The target was the EKC/KEOPS complex subunit cgi121 of Schizosaccharomyces pombe.

Target sequence: MILPLFPETQVHVFVYENVSNCAAIHEQLISQNPIYDYAFLDAATILYKKQVYSAIIRALEDRRDEQMKTKTIHSEVILSLSPKTEISSAFRQFSMTKKSKNIVVVKIDSKLTEEEEFERLDKLVEGNRVEFSDEELQKLIDFKVLKKNYKLDPSTLENPLASILSSIALRGYS

Starting nanobody, numbered sequentially along the chain: QVQLVESGGGLVQAGGSLRLSCAASGFTFKGYAMAWFRRAPGKEREFVATISWRGSSTIYTDSVKGRFTISRDHAKNTVSLQMNSLRPEDTAVYYCAAEPGYAIFNTASEYDYWGQGTRVTVSA

The two are predicted to dock like this:
């Protein structure tokens, strides 16, 4: 898909449930295997499509403005989900781990259609693709993890989306 | 309570200029994308322009590029729309809108907060 703010940049987002090979994928990411050049997120941390899109826009904005803090655009997406500037805690909180069961996978700067990118990704991920939608993300979220990652309190629980989206936008500028 | 209050509308001849302003209150203005939409009589609300919370990213609908400039002032909690080289087809009610974080798709349904609108009439 094309985000209006970055019309030259093709982006794809995929959601997988019941992934059996997260440990194998994690080893490939550590080895920096270029076939695995995606952002692999733990779906337990993602409640909204806008959460992912906002992190993508923040990462692309920082790349354009030469303000990236990580080595790749995909690692920058992971950082951009965090309300905090510390790189290691953002990865610990939002990245897929060896124990993850459901994942959100982001490809930025894709040269492929959504279906062509899916065919590539599906060779790497042993799990069931589901729709990237708020309805499907709600089934996969861990609300305790969400509350901890964004420090949500009772005043924000009725509108957690606004708090989360502002945190992504404001990281490093408060 | 979130409030967005537009001002600066009026009657102007084609080729003229107007500056619209939107005063924001009741939320942390820092961290919100701001936008202008417009509605001509008998038409749907149309995207005009958006500005990111830092002011570093702007988008304009094609029909206003080069003529309109969106800007924001964090000290005054305002967003402005400078409208130059106005045309009769710019005649509309102009609305200020706000969305926490980033505006993704520039559709009216995306924005949570809206002003009451200010009327701009451009005579031939």
């Amino acid at each position: 898909m094309i985000l209006p703010l970055f019309p030259e940049t093709q982006v794809h987002v995929f959601v997988y449930e019941n992934v059996s090979n997260c440990a194998a994928i994690h080893e490939q990411l550590i080895s920096q295997n270029p076939i695995y050049d995606y952002a692999f997120l733990d779906a337990a941390t993602i409640l909204y499509k806008k959460q992912v899109y906002s992190a993508i826009i923040r990462a692309l904005e920082d790349r354009r403005d030469e303000q990236m803090k990580t080595k790749t655009i995909h690692s920058e997406v992971i950082l951009s989900l965090s309300p905090k500037t510390e790189i290691s805690s953002a990865f610990r909180q939002f990245s897929m781990t060896k124990k993850s069961k459901n994942i959100v996978v982001v490809k930025i700067d894709s040269k492929l259609t959504e279906e062509e990118e899916f065919e590539r990704l599906d060779k790497l991920v042993e799990g069931n693709r589901v729709e990237f939608s708020d309805e499907e993300l709600q089934k996969l979220i861990d609300f305790k993890v969400l509350k901890k990652n964004y420090k949500l309190d009772p005043s924000t629980l009725e509108n957690p989306l606004a708090s989360i989206l502002s945190s992504i936008a404001l990281r490093g500028y408060s | 309570q979130v409030q967005l209050v537009e001002s600066g509308g009026g009657l102007v001849q084609a080729g003229g200029s107007l500056r619209l302003s939107c005063a924001a209150s009741g939320f942390t203005f820092k961290g919100y994308a701001m936008a202008w939409f417009r509605r001509a009589p008998g038409k749907e609300r149309e995207f005009v322009a958006t500005i990111s919370w830092r002011g570093s990213s702007t988008i304009y609908t094609d029909s206003v590029k080069g003529r309109f400039t969106i800007s924001r002032d964090h000290a005054k909690n305002t967003v402005s729309l400078q409208m130059n080289s106005l045309r009769p087809e710019d005649t509309a009610v102009y609305y200020c809108a706000a969305e926490p974080g980033y505006a993704i798709f520039n559709t009216a349904s995306e924005y949570d907060y809206w002003g009451q609108g200010t009327r701009v009439t451009v005579s031939a």

All structures and outcomes described here were computational predictions, untested by experiment.

The first mutant combined p.Ile59Phe and p.Ala108Pro. In the binder's CDR2, Ile59 lay against target Pro4 and Leu5, while Ala108 in CDR3 made no stable contact. The mutant was predicted to be about as effective a binder as the starting design, which remained the baseline. Phe59 met the same two residues and Pro108 met none, suggesting that this nonpolar patch accepted either hydrophobic side chain.

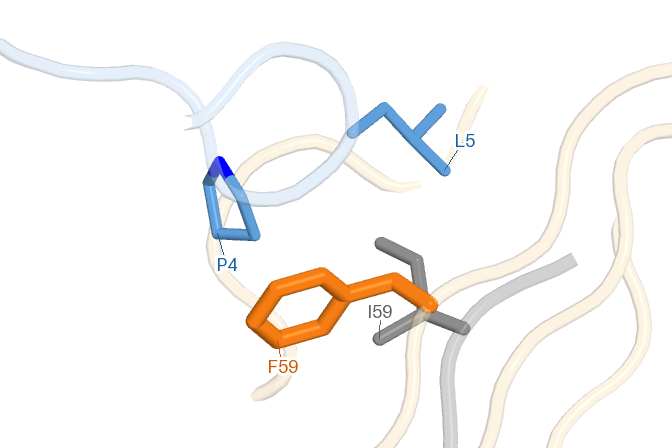
The p.Ile59Phe substitution beside target Pro4 and Leu5, with the old side chain gray, the new one orange and target residues blue. Dashes in these pictures mark polar contacts in a single prediction; the description keeps to bonds found in a majority of the models.

The second mutant paired p.Ile59Phe with p.Gly31Pro in CDR1, where the glycine grazed target Ser166 and Leu170. Taken together, the substitutions appeared to disfavor modelled binding. Pro31 pressed against target Ser166, Ala169 and Leu170, and Phe59 against Pro4 and Pro7. However, binder Lys30 and Trp53 lost their hydrogen bonds to the target backbone, and Lys30 left Leu170. The rigid proline may have displaced its neighbors, although it was not tested alone.

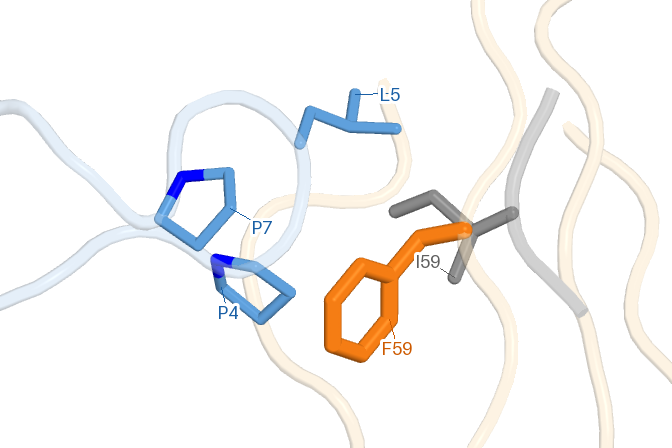
The p.Ile59Phe substitution with target Pro4, Leu5 and Pro7.

Next, p.Ile59Phe was joined by p.Ile104Val, which shortened a CDR3 residue resting on target Lys50, Tyr53 and Ile57. Set against the baseline, this mutant was essentially indistinguishable in predicted binding. Val104 no longer reached target Ile57 and Phe59 kept only Pro4, while binder Ser52 gained a hydrogen bond to target Glu61. These changes may have offset one another.

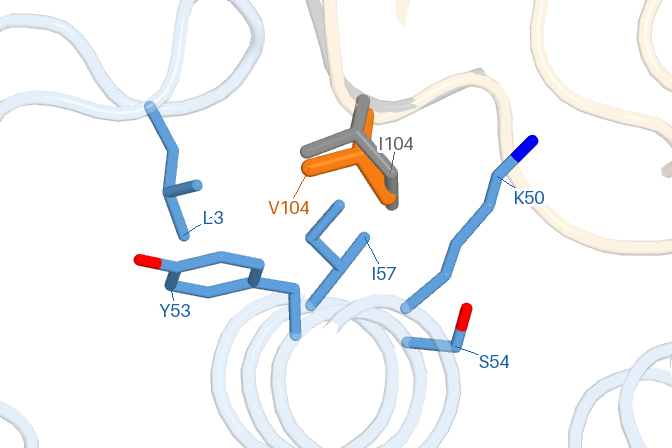
The p.Ile104Val substitution near target Lys50, Tyr53 and Ile57.

The single substitution p.Phe105Tyr added a hydroxyl to a CDR3 ring lying against target Met1 and Tyr53. Grafting it onto the baseline left the predicted grip much the same. Tyr105 kept both partners, so the shared ring probably did the work. Elsewhere, binder Arg54 lost its salt bridge to target Asp65.

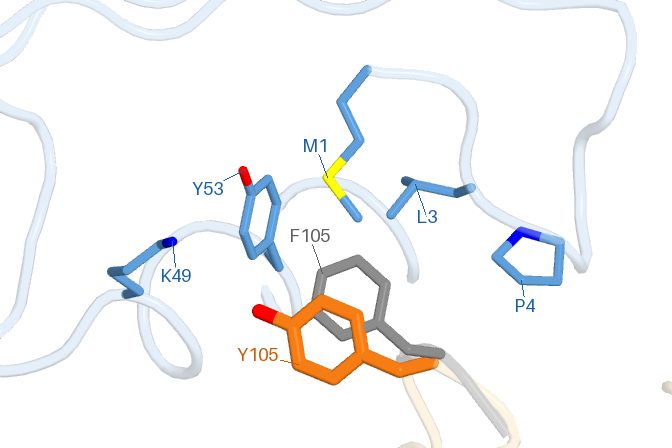
The p.Phe105Tyr substitution near target Met1 and Tyr53.

Another mutant coupled p.Thr58Ile, at a CDR2 position without stable contact, to p.Ile59Phe, at the position facing target Pro4 and Leu5. It was predicted to be a stronger binder and became the baseline. Ile58 brushed target Leu5, Phe59 rested on Pro4, and the salt bridge from binder Arg54 to target Asp65 was lost. Since earlier Phe59 mutants had brought no gain, Ile58 or the pairing was probably responsible, though the sparse contacts did not show why.

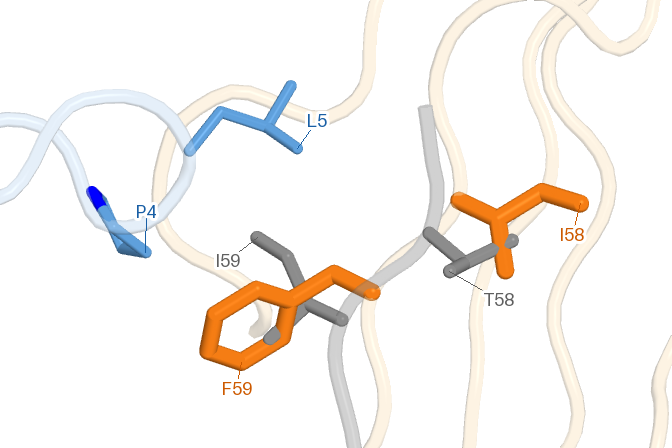
The p.Thr58Ile and p.Ile59Phe substitutions with target Pro4 and Leu5.

The reversion p.Ile58Thr was then tested with p.Tyr32Phe in CDR1. The outgoing residues lightly touched target Leu5 and Ala162, respectively. Taken as a pair, the substitutions appeared to disfavor computed binding. Thr58 still grazed Leu5, but Phe32 had no stable contact, and binder Pro100 parted from target Leu165. The result was consistent with a benefit from Ile58, although removing the tyrosine hydroxyl could also have mattered.

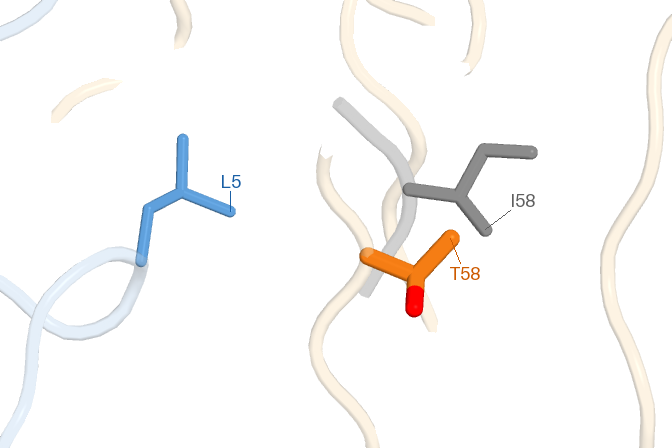
The p.Ile58Thr substitution beside target Leu5.

The following mutant carried p.Phe27Arg, at a CDR1 position with no lasting contact, and p.Phe105Tyr, at the ring on target Met1 and Tyr53. Compared with the baseline, its predicted binding was about equal. Arg27 found no partner and Tyr105 kept both. Binder Arg54 gained bonds to target Asp65 and Gln67, and binder Lys30 reached Ser174, perhaps balancing the loss of the salt bridge from binder Glu99 to target Lys50.

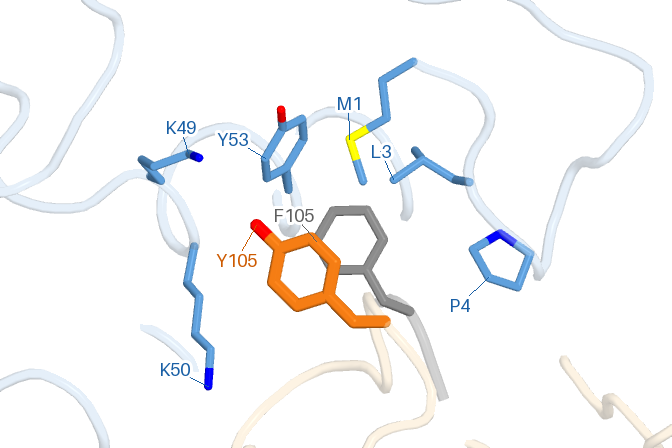
The p.Phe105Tyr substitution near target Met1, Lys50 and Tyr53.

Next, p.Phe105Tyr was combined with p.Ser57Ala. This CDR2 serine touched target Leu5 and hydrogen-bonded to Glu61 and Arg64. Grafting the pair onto the baseline greatly loosened its predicted grip. Ala57 lay against Leu5 and Glu61 without either bond, and Tyr105 retained only target Met1. New hydrogen bonds from binder Ser52 and Ser56 to Glu61 and Arg64 evidently did not compensate. Because Tyr105 had previously been tolerated, losing the serine hydroxyl seemed the likelier cause in this sequence context.

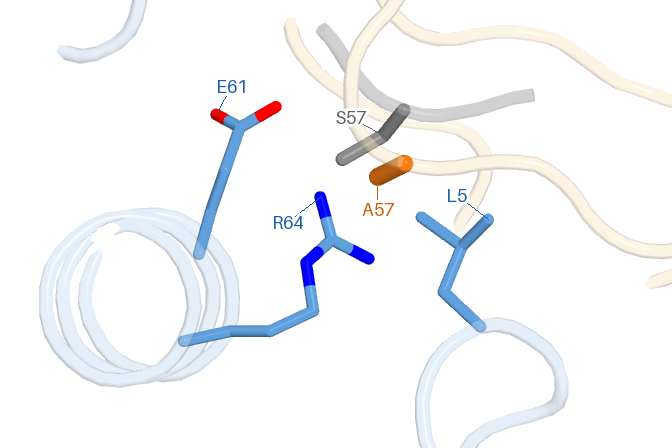
The p.Ser57Ala substitution with target Leu5, Glu61 and Arg64.

A broader mutant repeated p.Ser57Ala and p.Phe105Tyr alongside p.Ala35Gly, p.Glu99Val and p.Ala108Pro. Binder Glu99 in CDR3 formed a salt bridge with target Lys50, whereas neither Ala35 nor Ala108 engaged the target. This mutant was predicted to be a stronger binder, and all five substitutions entered the baseline. Gly35, Val99 and Pro108 made no stable contact, Ala57 again met target Leu5 and Glu61, and Tyr105 spanned target Met1, Lys50 and Tyr53. Binder Ser52 bonded to Glu61, and Arg54 regained target Asp65. The three additions may have reshaped CDR3 enough to accommodate a previously unfavorable pair, but none could be credited individually.

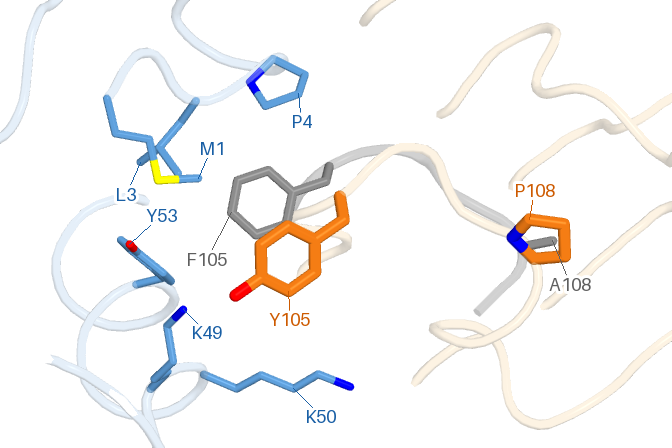
The p.Phe105Tyr and p.Ala108Pro substitutions, shown with target Met1, Lys50 and Tyr53.

The substitutions p.Ala57Glu and p.Tyr102Trp followed. Binder Ala57 sat against target Leu5 and Glu61, while Tyr102 in CDR3 contacted target Ser54, Ile57, Arg58, Glu61 and Ala169 and hydrogen-bonded to Glu61. Set against the baseline, predicted binding was far inferior. The binder could not be placed reliably, so no new contacts could be read. Repulsion between the new glutamate and target Glu61, or crowding by the larger tryptophan, were plausible causes.

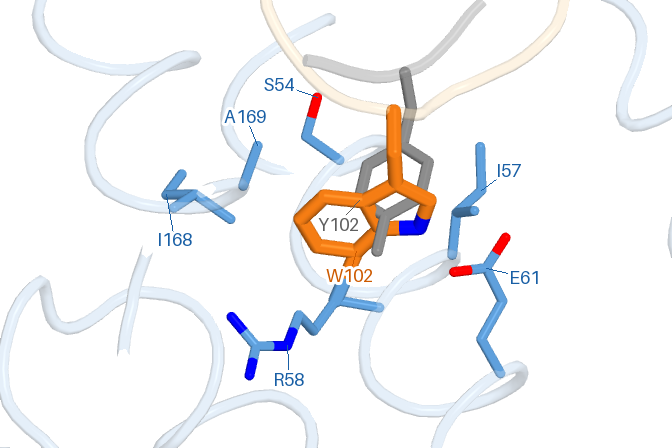
The p.Tyr102Trp substitution with target Ser54, Ile57, Arg58, Glu61 and Ala169.

The next mutant joined p.Phe27Arg to p.Ser109Asp in CDR3, replacing two residues without steady target contact. Taken together, they appeared to favor modelled binding, and both were carried forward. Neither new side chain engaged the target. Binder Pro100 and Tyr102 gained contact with target Leu165 and Leu5, respectively, while binder Trp53 lost Ala169 and Tyr105 lost Lys50. These exchanges did not clearly explain the gain, which was presumably indirect.

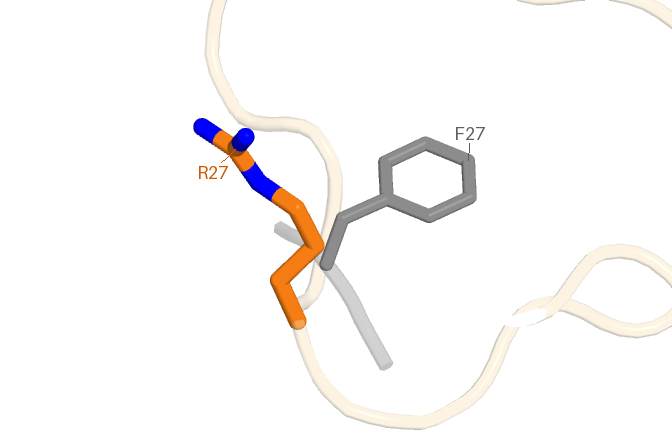
The p.Phe27Arg substitution, with no target residue near enough to draw.

Then p.Ala57Lys was paired with p.Tyr105Phe. The alanine touched target Leu5 and Glu61, bonding to the latter through its backbone, and the tyrosine lay on target Met1 and Tyr53. Grafting these substitutions onto the baseline sharply loosened its predicted grip, and no reliable binding arrangement emerged. Since Phe105 had served in earlier baselines, suspicion fell on lysine. Mutants with either charge at binder position 57 had now fared badly, suggesting a shortage of room.

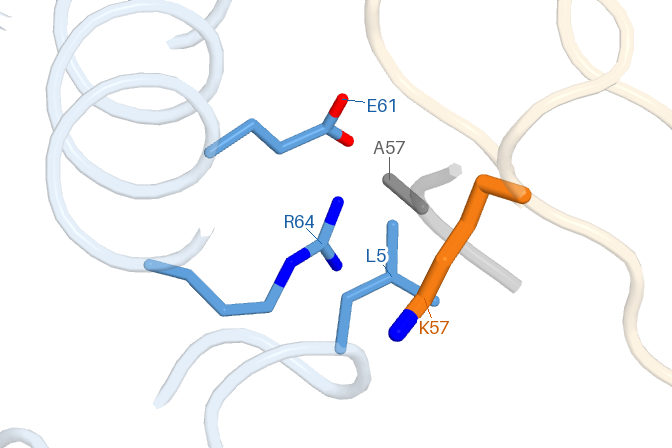
The p.Ala57Lys substitution with target Leu5, Glu61 and Arg64.

In CDR3, p.Pro108Ala and p.Asp109Glu altered two residues that lacked stable target contacts. Compared with the baseline, the mutant's computed binding was practically indistinguishable. The replacements also stayed clear of the target, which probably explained their tolerance.

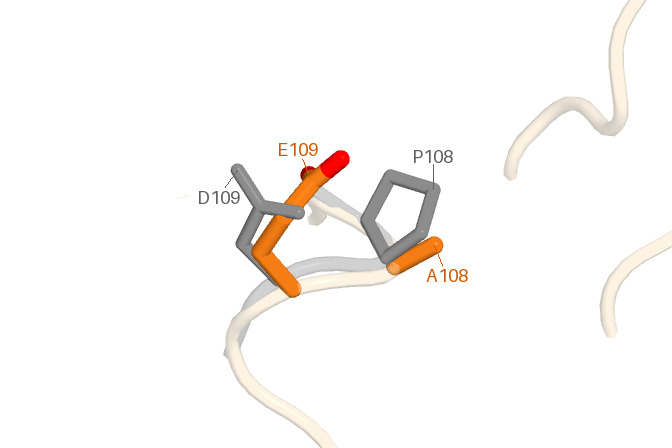
The p.Pro108Ala and p.Asp109Glu substitutions, with no target residue near enough to draw.

The substitution p.Lys30Phe replaced a CDR1 lysine that leaned on target Leu170. The mutant was predicted to be a roughly equally effective binder and was not retained. Phe30 kept that contact, suggesting that a ring could stand in for the lysine's aliphatic stem. Binder Trp53 regained target Ala169, while Ser56 lost a backbone hydrogen bond to target Arg64.

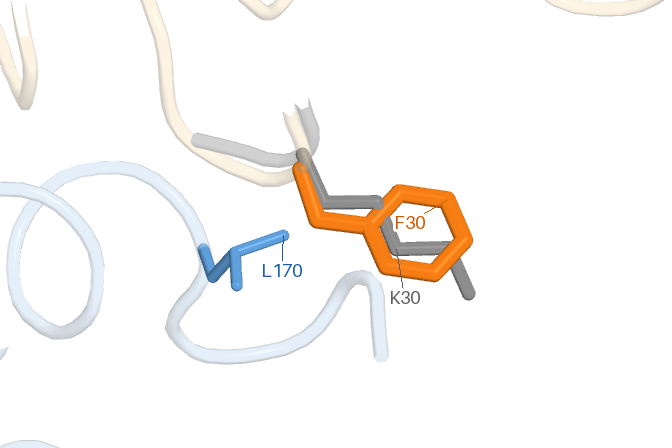
The p.Lys30Phe substitution beside target Leu170.

The best design overall was therefore the eleventh mutant, predicted to bind far better than the starting nanobody and modelled with a confident interface. It carried p.Phe27Arg, p.Ala35Gly, p.Ser57Ala, p.Thr58Ile, p.Ile59Phe, p.Glu99Val, p.Phe105Tyr, p.Ala108Pro and p.Ser109Asp.

Final sequence: QVQLVESGGGLVQAGGSLRLSCAASGRTFKGYAMGWFRRAPGKEREFVATISWRGSAIFYTDSVKGRFTISRDHAKNTVSLQMNSLRPEDTAVYYCAAVPGYAIYNTPDEYDYWGQGTRVTVSA

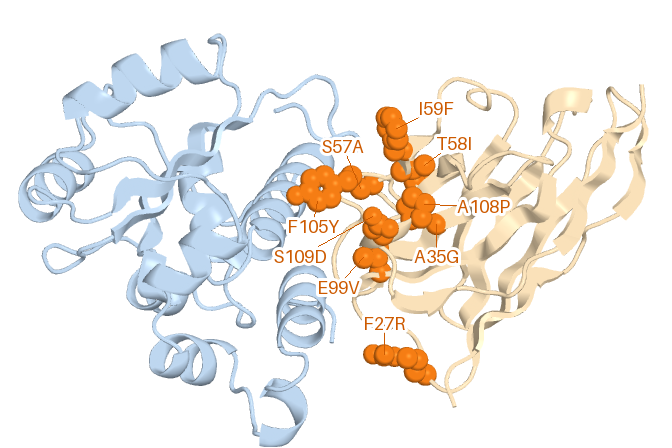
The final complex, with the target pale blue, the binder pale orange and side chains differing from the start as orange spheres.

In sum, the predictions favored a binder that surrounded target Glu61 with hydrogen-bond donors, namely Ser52, Ser56 and Tyr102, and offered Arg54 to the acidic group of target Glu61, Asp62 and Asp65. Around this polar center they favored hydrophobic or aromatic binder residues: Trp53 on target Leu170, Pro100 on Ala162 and Leu165, Ile104 or valine on Lys50 and Tyr53, a ring at 105 on Met1 and Tyr53, and Ile58 with Phe59 near Pro4 and Leu5. Binder position 57 fared best when small, with alanine succeeding only alongside other substitutions, and every gain involved positions with little or no direct contact. The predictions argued against long charged residues at binder position 57, tryptophan at 102, proline at 31, and phenylalanine at 32 combined with threonine at 58, although each of these was judged only within a double mutant.